Designing a nanobody against a Thermosynechococcus UPF0033 protein

The target was a UPF0033 domain-containing protein from Thermosynechococcus.

Target sequence, possibly one domain of the protein: METLDLRGTPCPLNFVRTKLRLQQLPPQQPLEVWLDAGEPIEQVPDSLRMAGYEVLRIEPRQDYFALQVQRPA

Starting nanobody, numbered sequentially along the chain: QVQLVESGGGLVQAGGSLRLSCAASGRTSSLNAVGWFRQAPGKEREFVAAILLSIGYAYYADSVKGRFTISRDNAKNTVYLQMNSLKPEDTAVYYCAAQREDYISDSPEEYDYWGQGTQVTVSS

Every structure here was predicted, and every statement about binding rests on a computed assessment of the modelled interface, not on a measurement.

The first design changed S to G at position 105, in the nanobody's CDR3 loop, and the result was a predicted loss. S105 had formed a hydrogen bond to the backbone of target L56, whereas glycine only grazed that residue. Glycine has no hydroxyl to offer and makes a loop more flexible, and either effect could have contributed. The starting nanobody remained the parent sequence, the best so far and the basis for the next comparison.

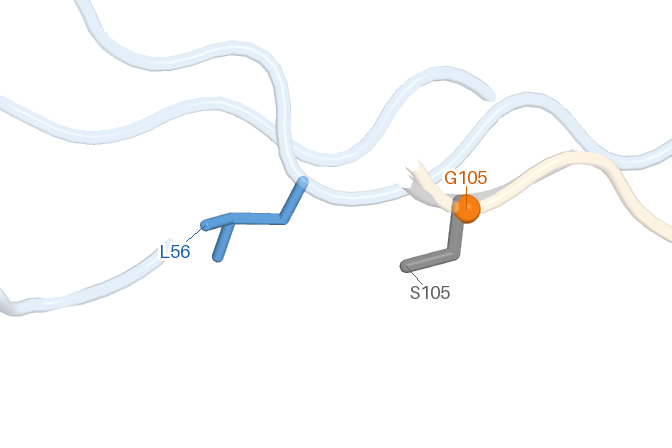
S to G at binder position 105 beside target L56, with the old side chain in gray, the new residue in orange and the target in blue. Each close-up shows one of several predicted models, with close polar atoms joined by dashes; the discussion ignores those that don't recur across predictions.

Next came I to Y at position 104, also in CDR3, and the modelled interaction became much weaker. I104 had made a backbone-to-backbone hydrogen bond with target I58, but with tyrosine there the nanobody could not be placed reliably on the target. Tyrosine has the same backbone groups as isoleucine, so its larger side chain may have kept the two main chains from lining up. The substitution was dropped.

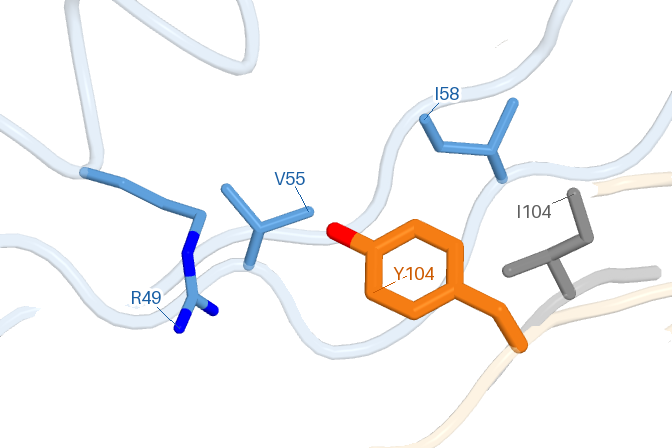
I to Y at binder position 104, with target R49, V55 and I58.

Changing I to E at position 104 gave a large predicted loss. No dependable binding arrangement emerged to show what became of the bond to target I58. Glutamate is much closer to isoleucine in size, which suggests that bulk was not the only concern: a charge is costly to shield from water beside a hydrophobic residue. I104 was retained.

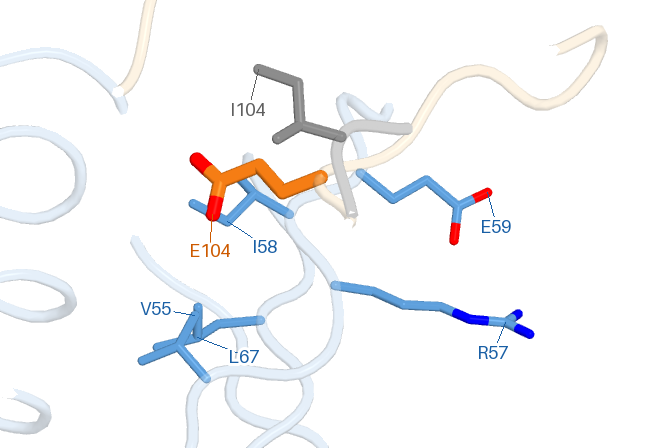
I to E at binder position 104, overlaid on the parent's pose, with target V55, R57, I58, E59 and L67.

In CDR2, Y to E at position 57 was predicted to be very harmful. The binder's Y57 had rested against target I41, I58 and F65 while hydrogen bonding to the backbone of I41. The glutamate variant had no well-defined position on the target. A tyrosine can cover nonpolar surface with its ring and donate a hydrogen bond with its hydroxyl, and glutamate was probably a poor substitute in both roles. The parent sequence was unchanged.

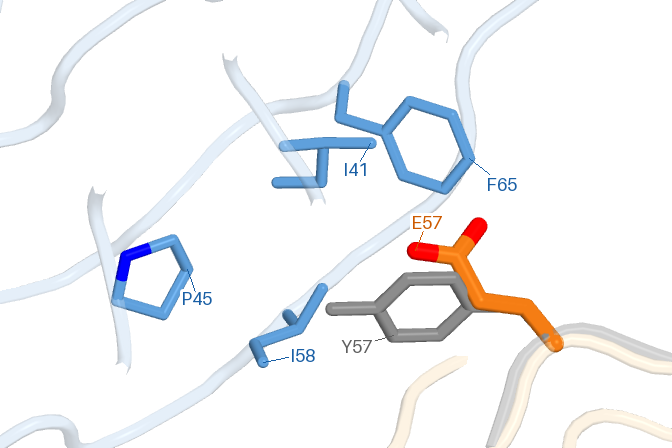
Y to E at binder position 57, overlaid on the parent's pose, with target I41, P45, I58 and F65.

The substitution of Y to W at position 59, also in CDR2, was predicted to be harmless but brought no gain. The binder's Y59 had lain against target R49 and I58 and hydrogen bonded to R49. Tryptophan spread over target P45, R49, V55 and I58 and hydrogen bonded to D46 instead. Elsewhere, binder I104 settled against target I58 and binder D106 against target R49, while binder Y103 lost its hydrogen bond to target R57. The site apparently had room for a larger aromatic ring, but broader contact did not make a better design, and Y59 stayed.

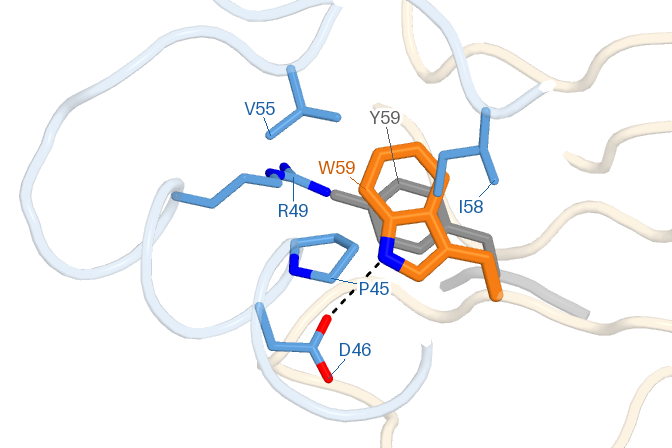
Y to W at binder position 59, with target P45, D46, R49, V55 and I58.

The following design combined I to M at position 55 in CDR2 with D to R at position 106 in CDR3, and the modelled interaction grew stronger. I55 had touched target F65, and the longer, more flexible methionine reached P60 as well. D106 had formed a salt bridge with target R49; arginine instead lay against target L56 and made a main-chain hydrogen bond with its backbone. Target R49 also changed packing partners, from binder Y59 to the framework residue D62.

Better hydrophobic coverage and added backbone pairing along the target strand may have outweighed the lost salt bridge. Neither substitution was tried alone, so the credit could not be divided. Both were carried into the new parent sequence.

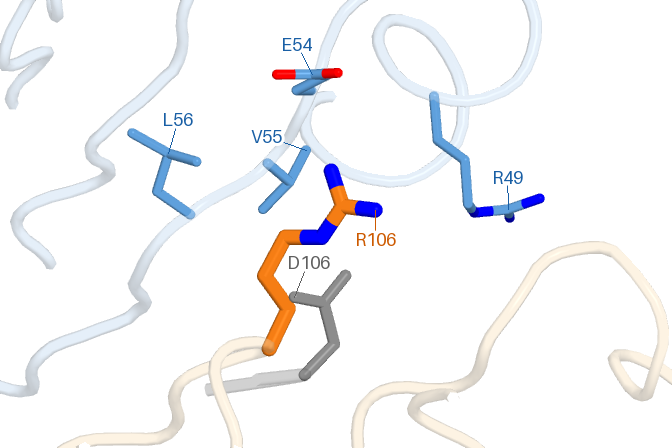
D to R at binder position 106, with target R49, E54, V55 and L56.

Pairing L to W at position 52 in CDR2 with E to V at position 110 in CDR3 produced a large predicted loss. In the parent sequence, L52 sat against target P60 and E110 formed a salt bridge with target R57. The variant could not be positioned with any certainty. Tryptophan may have crowded the proline, and valine could not supply the negative charge, but this design did not separate the two effects. Neither substitution was kept.

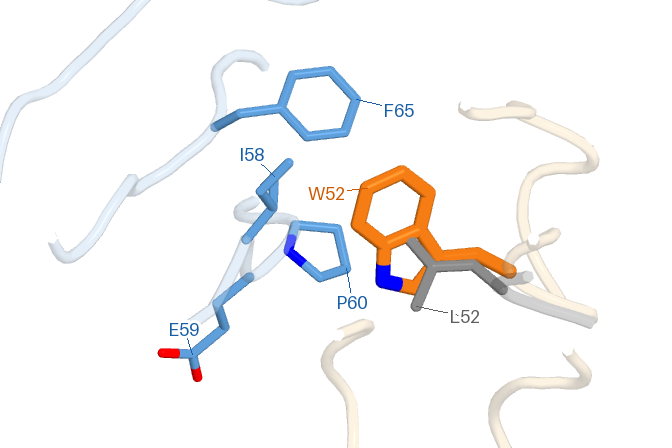
L to W at binder position 52, with target I58, E59, P60 and F65.

Two CDR3 substitutions, R to E at position 100 and I to S at position 104, together left the modelled interaction far weaker. R100 had made no consistent contact with the target, while I104 had paired with the backbone of target I58. The variant yielded no trustworthy complex. A small polar serine may have given that pairing too little support, although the charge reversal at position 100 could also have disturbed the loop. Both were discarded.

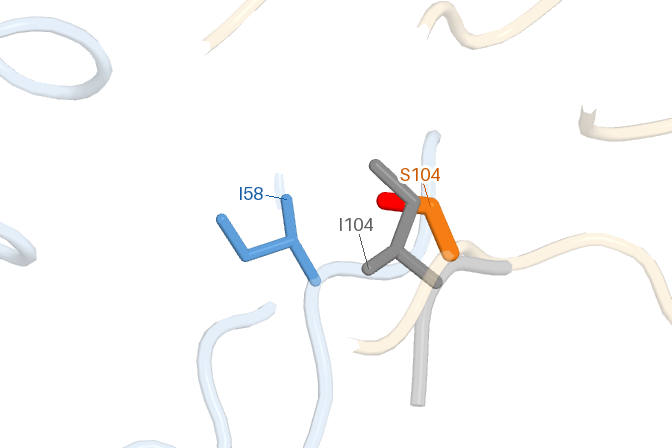
I to S at binder position 104, with target I58.

On its own, L to T at position 52 was predicted to be very harmful. Leucine had contacted the ring of target P60, and with threonine the nanobody's placement became uncertain. Threonine is shorter and more polar, so it plausibly could not maintain that nonpolar contact. L52 remained.

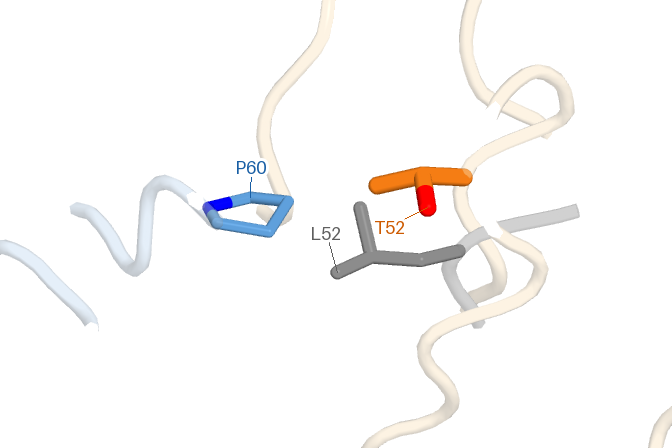
L to T at binder position 52, with target P60.

With L to F at position 52, the modelled interaction weakened sharply. Phenylalanine is hydrophobic like the leucine that had met target P60, yet it gave no reliable bound structure. Together with the threonine result, this suggested a need for leucine's size and shape as well as its nonpolar character, a reading also consistent with the earlier design containing tryptophan. The parent sequence stood.

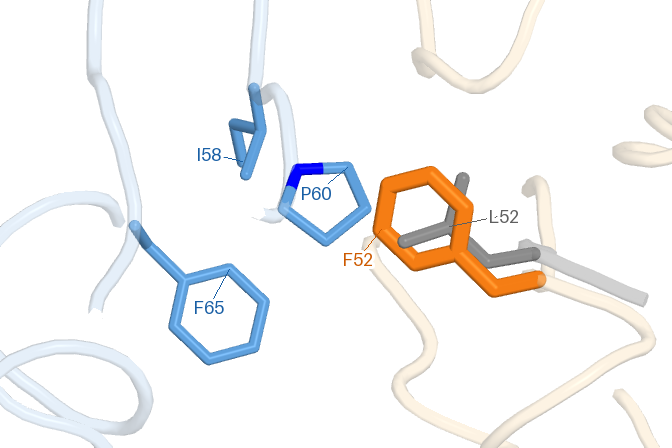
L to F at binder position 52, with target I58, P60 and F65.

Another design joined M to I at position 55 with I to S at position 104, for a large predicted loss. M55 had covered target P60 and F65, and I104 had bonded to the backbone of target I58; the new complex was too uncertain for its contacts to be read. Isoleucine at position 55 had been compatible with the starting interface, making serine the likelier cause, though it was never tested alone. The pair was not adopted.

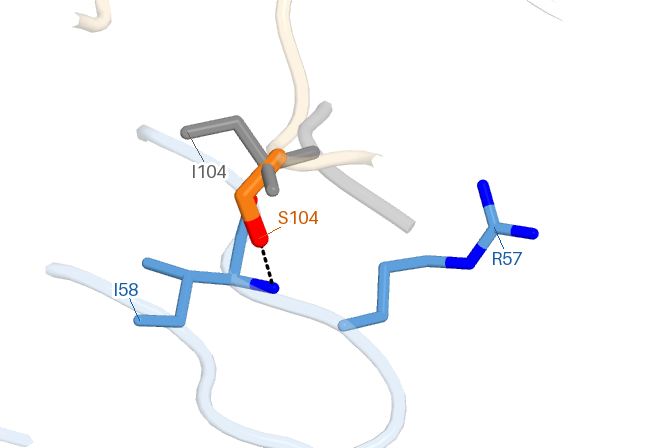
I to S at binder position 104, with target R57 and I58.

In CDR3, D to N at position 102 was predicted to be helpful. Both aspartate and asparagine leaned on target P60, so the contacts did not explain the gain. Asparagine keeps nearly the same shape without the negative charge, which may have suited a place beside a nonpolar proline and near the acidic target E59. N102 joined M55 and R106 in the parent sequence.

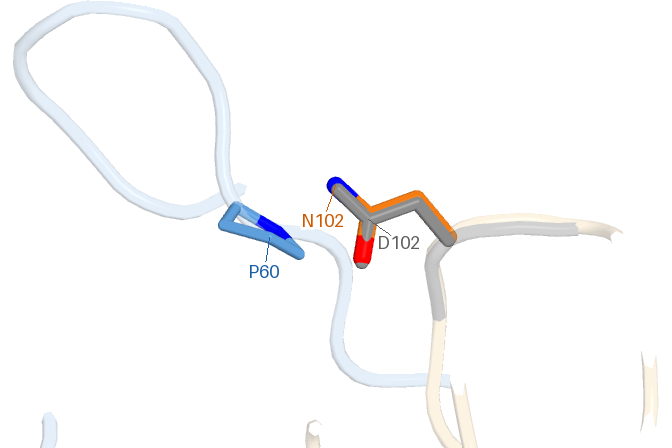
D to N at binder position 102, with target P60.

Substituting I to W at position 104 made the modelled interaction much weaker. Where isoleucine had allowed the backbone bond to target I58, tryptophan left the binding mode unresolved. As with tyrosine, a bulky ring probably did not fit where the two chains approached so closely, however hydrophobic it was. Isoleucine was kept.

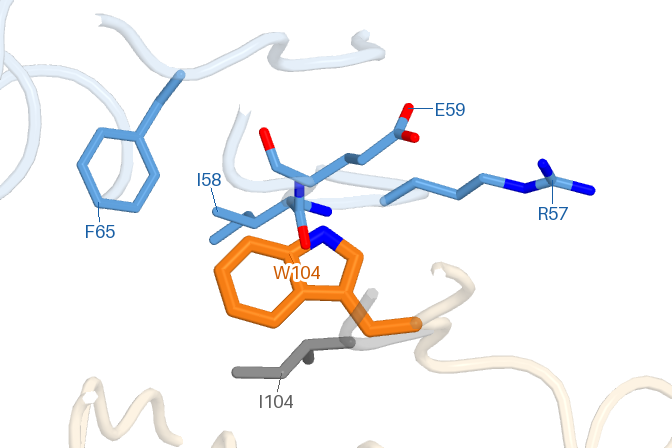
I to W at binder position 104, overlaid on the parent's pose, with target R57, I58, E59 and F65.

In CDR1, V to T at position 34 was predicted to be neutral. Neither residue made lasting contact with the target, and their similar branched shapes probably let the nanobody absorb the change. It was not carried forward.

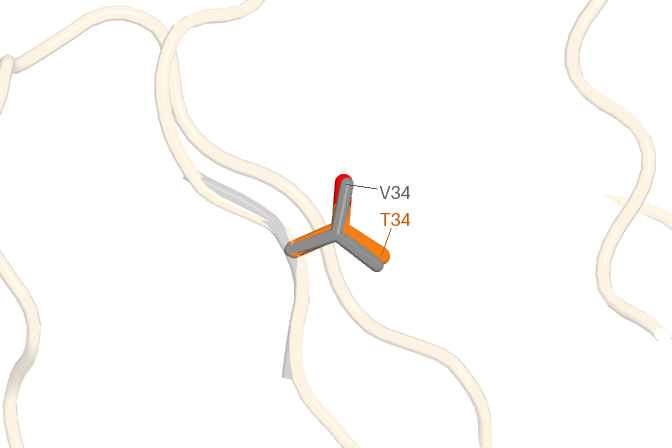
V to T at binder position 34, with no target residue near enough to be drawn.

Changing S to F at position 107, in CDR3, brought a predicted gain. Serine had not engaged the target in any steady way, whereas phenylalanine lay against target L56 and R57. An aromatic ring can cover leucine and rest along an arginine side chain, so the gain plausibly came from filling unused surface beside the paired backbones. F107 entered the parent sequence.

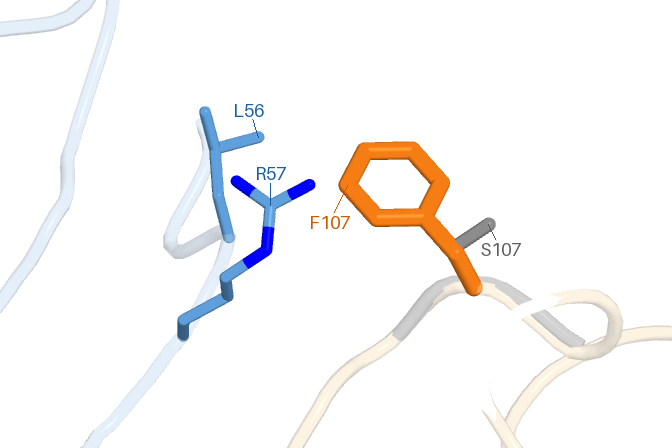
S to F at binder position 107, with target L56 and R57.

On this parent sequence, I to E at position 104 was tried again and was predicted to be very harmful. I104 had still been bonded to the backbone of target I58, and glutamate once more left no credible placement. The improvements elsewhere apparently could not compensate for a charged side chain here, and the substitution was rejected.

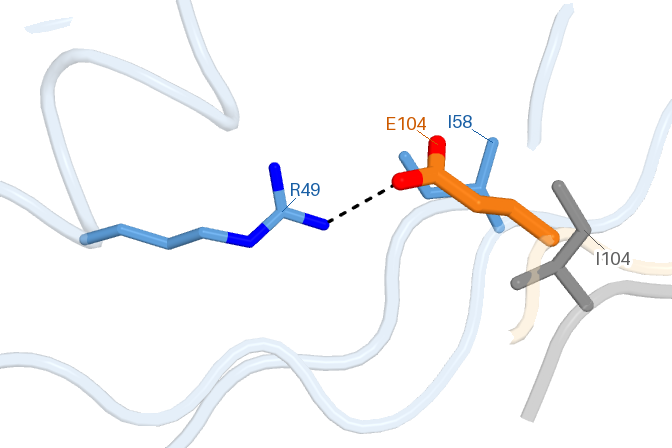
I to E at binder position 104, with target R49 and I58.

The best design overall carried I to M at position 55, D to N at position 102, D to R at position 106 and S to F at position 107. It showed a large predicted gain over the starting nanobody, and its interface was modelled with confidence.

Final sequence: QVQLVESGGGLVQAGGSLRLSCAASGRTSSLNAVGWFRQAPGKEREFVAAILLSMGYAYYADSVKGRFTISRDNAKNTVYLQMNSLKPEDTAVYYCAAQRENYISRFPEEYDYWGQGTQVTVSS

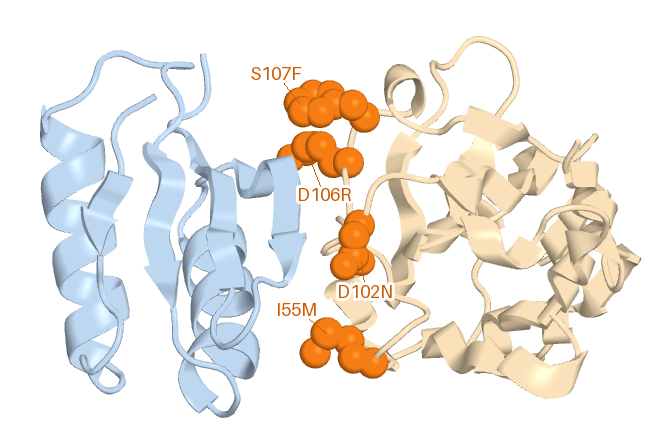
The whole final complex, with the target in pale blue, the binder in pale orange and the side chains that differ from the start as orange spheres.

Taken together, the predictions favored a binder whose CDR3 ran along the target strand from L56 to P60, with binder positions 104 and 106 bonding to the backbones of target I58 and L56. Position 104 did best with the compact, branched, nonpolar isoleucine. Around it, the preferred residues were a neutral asparagine at 102 against target P60 and an aromatic ring at 107 over target L56 and R57. Arginine at 106 and methionine at 55 were favored as a pair.

In CDR2, the predictions favored leucine at 52 against target P60, tyrosine at 57 over target I41 and I58, and either tyrosine or tryptophan at 59. The final model also placed binder Y103 against target R57 and E59, with salt bridges from binder D62, K65 and E110 to target R49, D46 and R57, respectively, although none of these binder residues was varied alone. The changes to avoid, according to the predictions, were large rings, a negative charge or probably serine at 104, threonine or an aromatic residue at 52, glutamate at 57, and glycine at 105.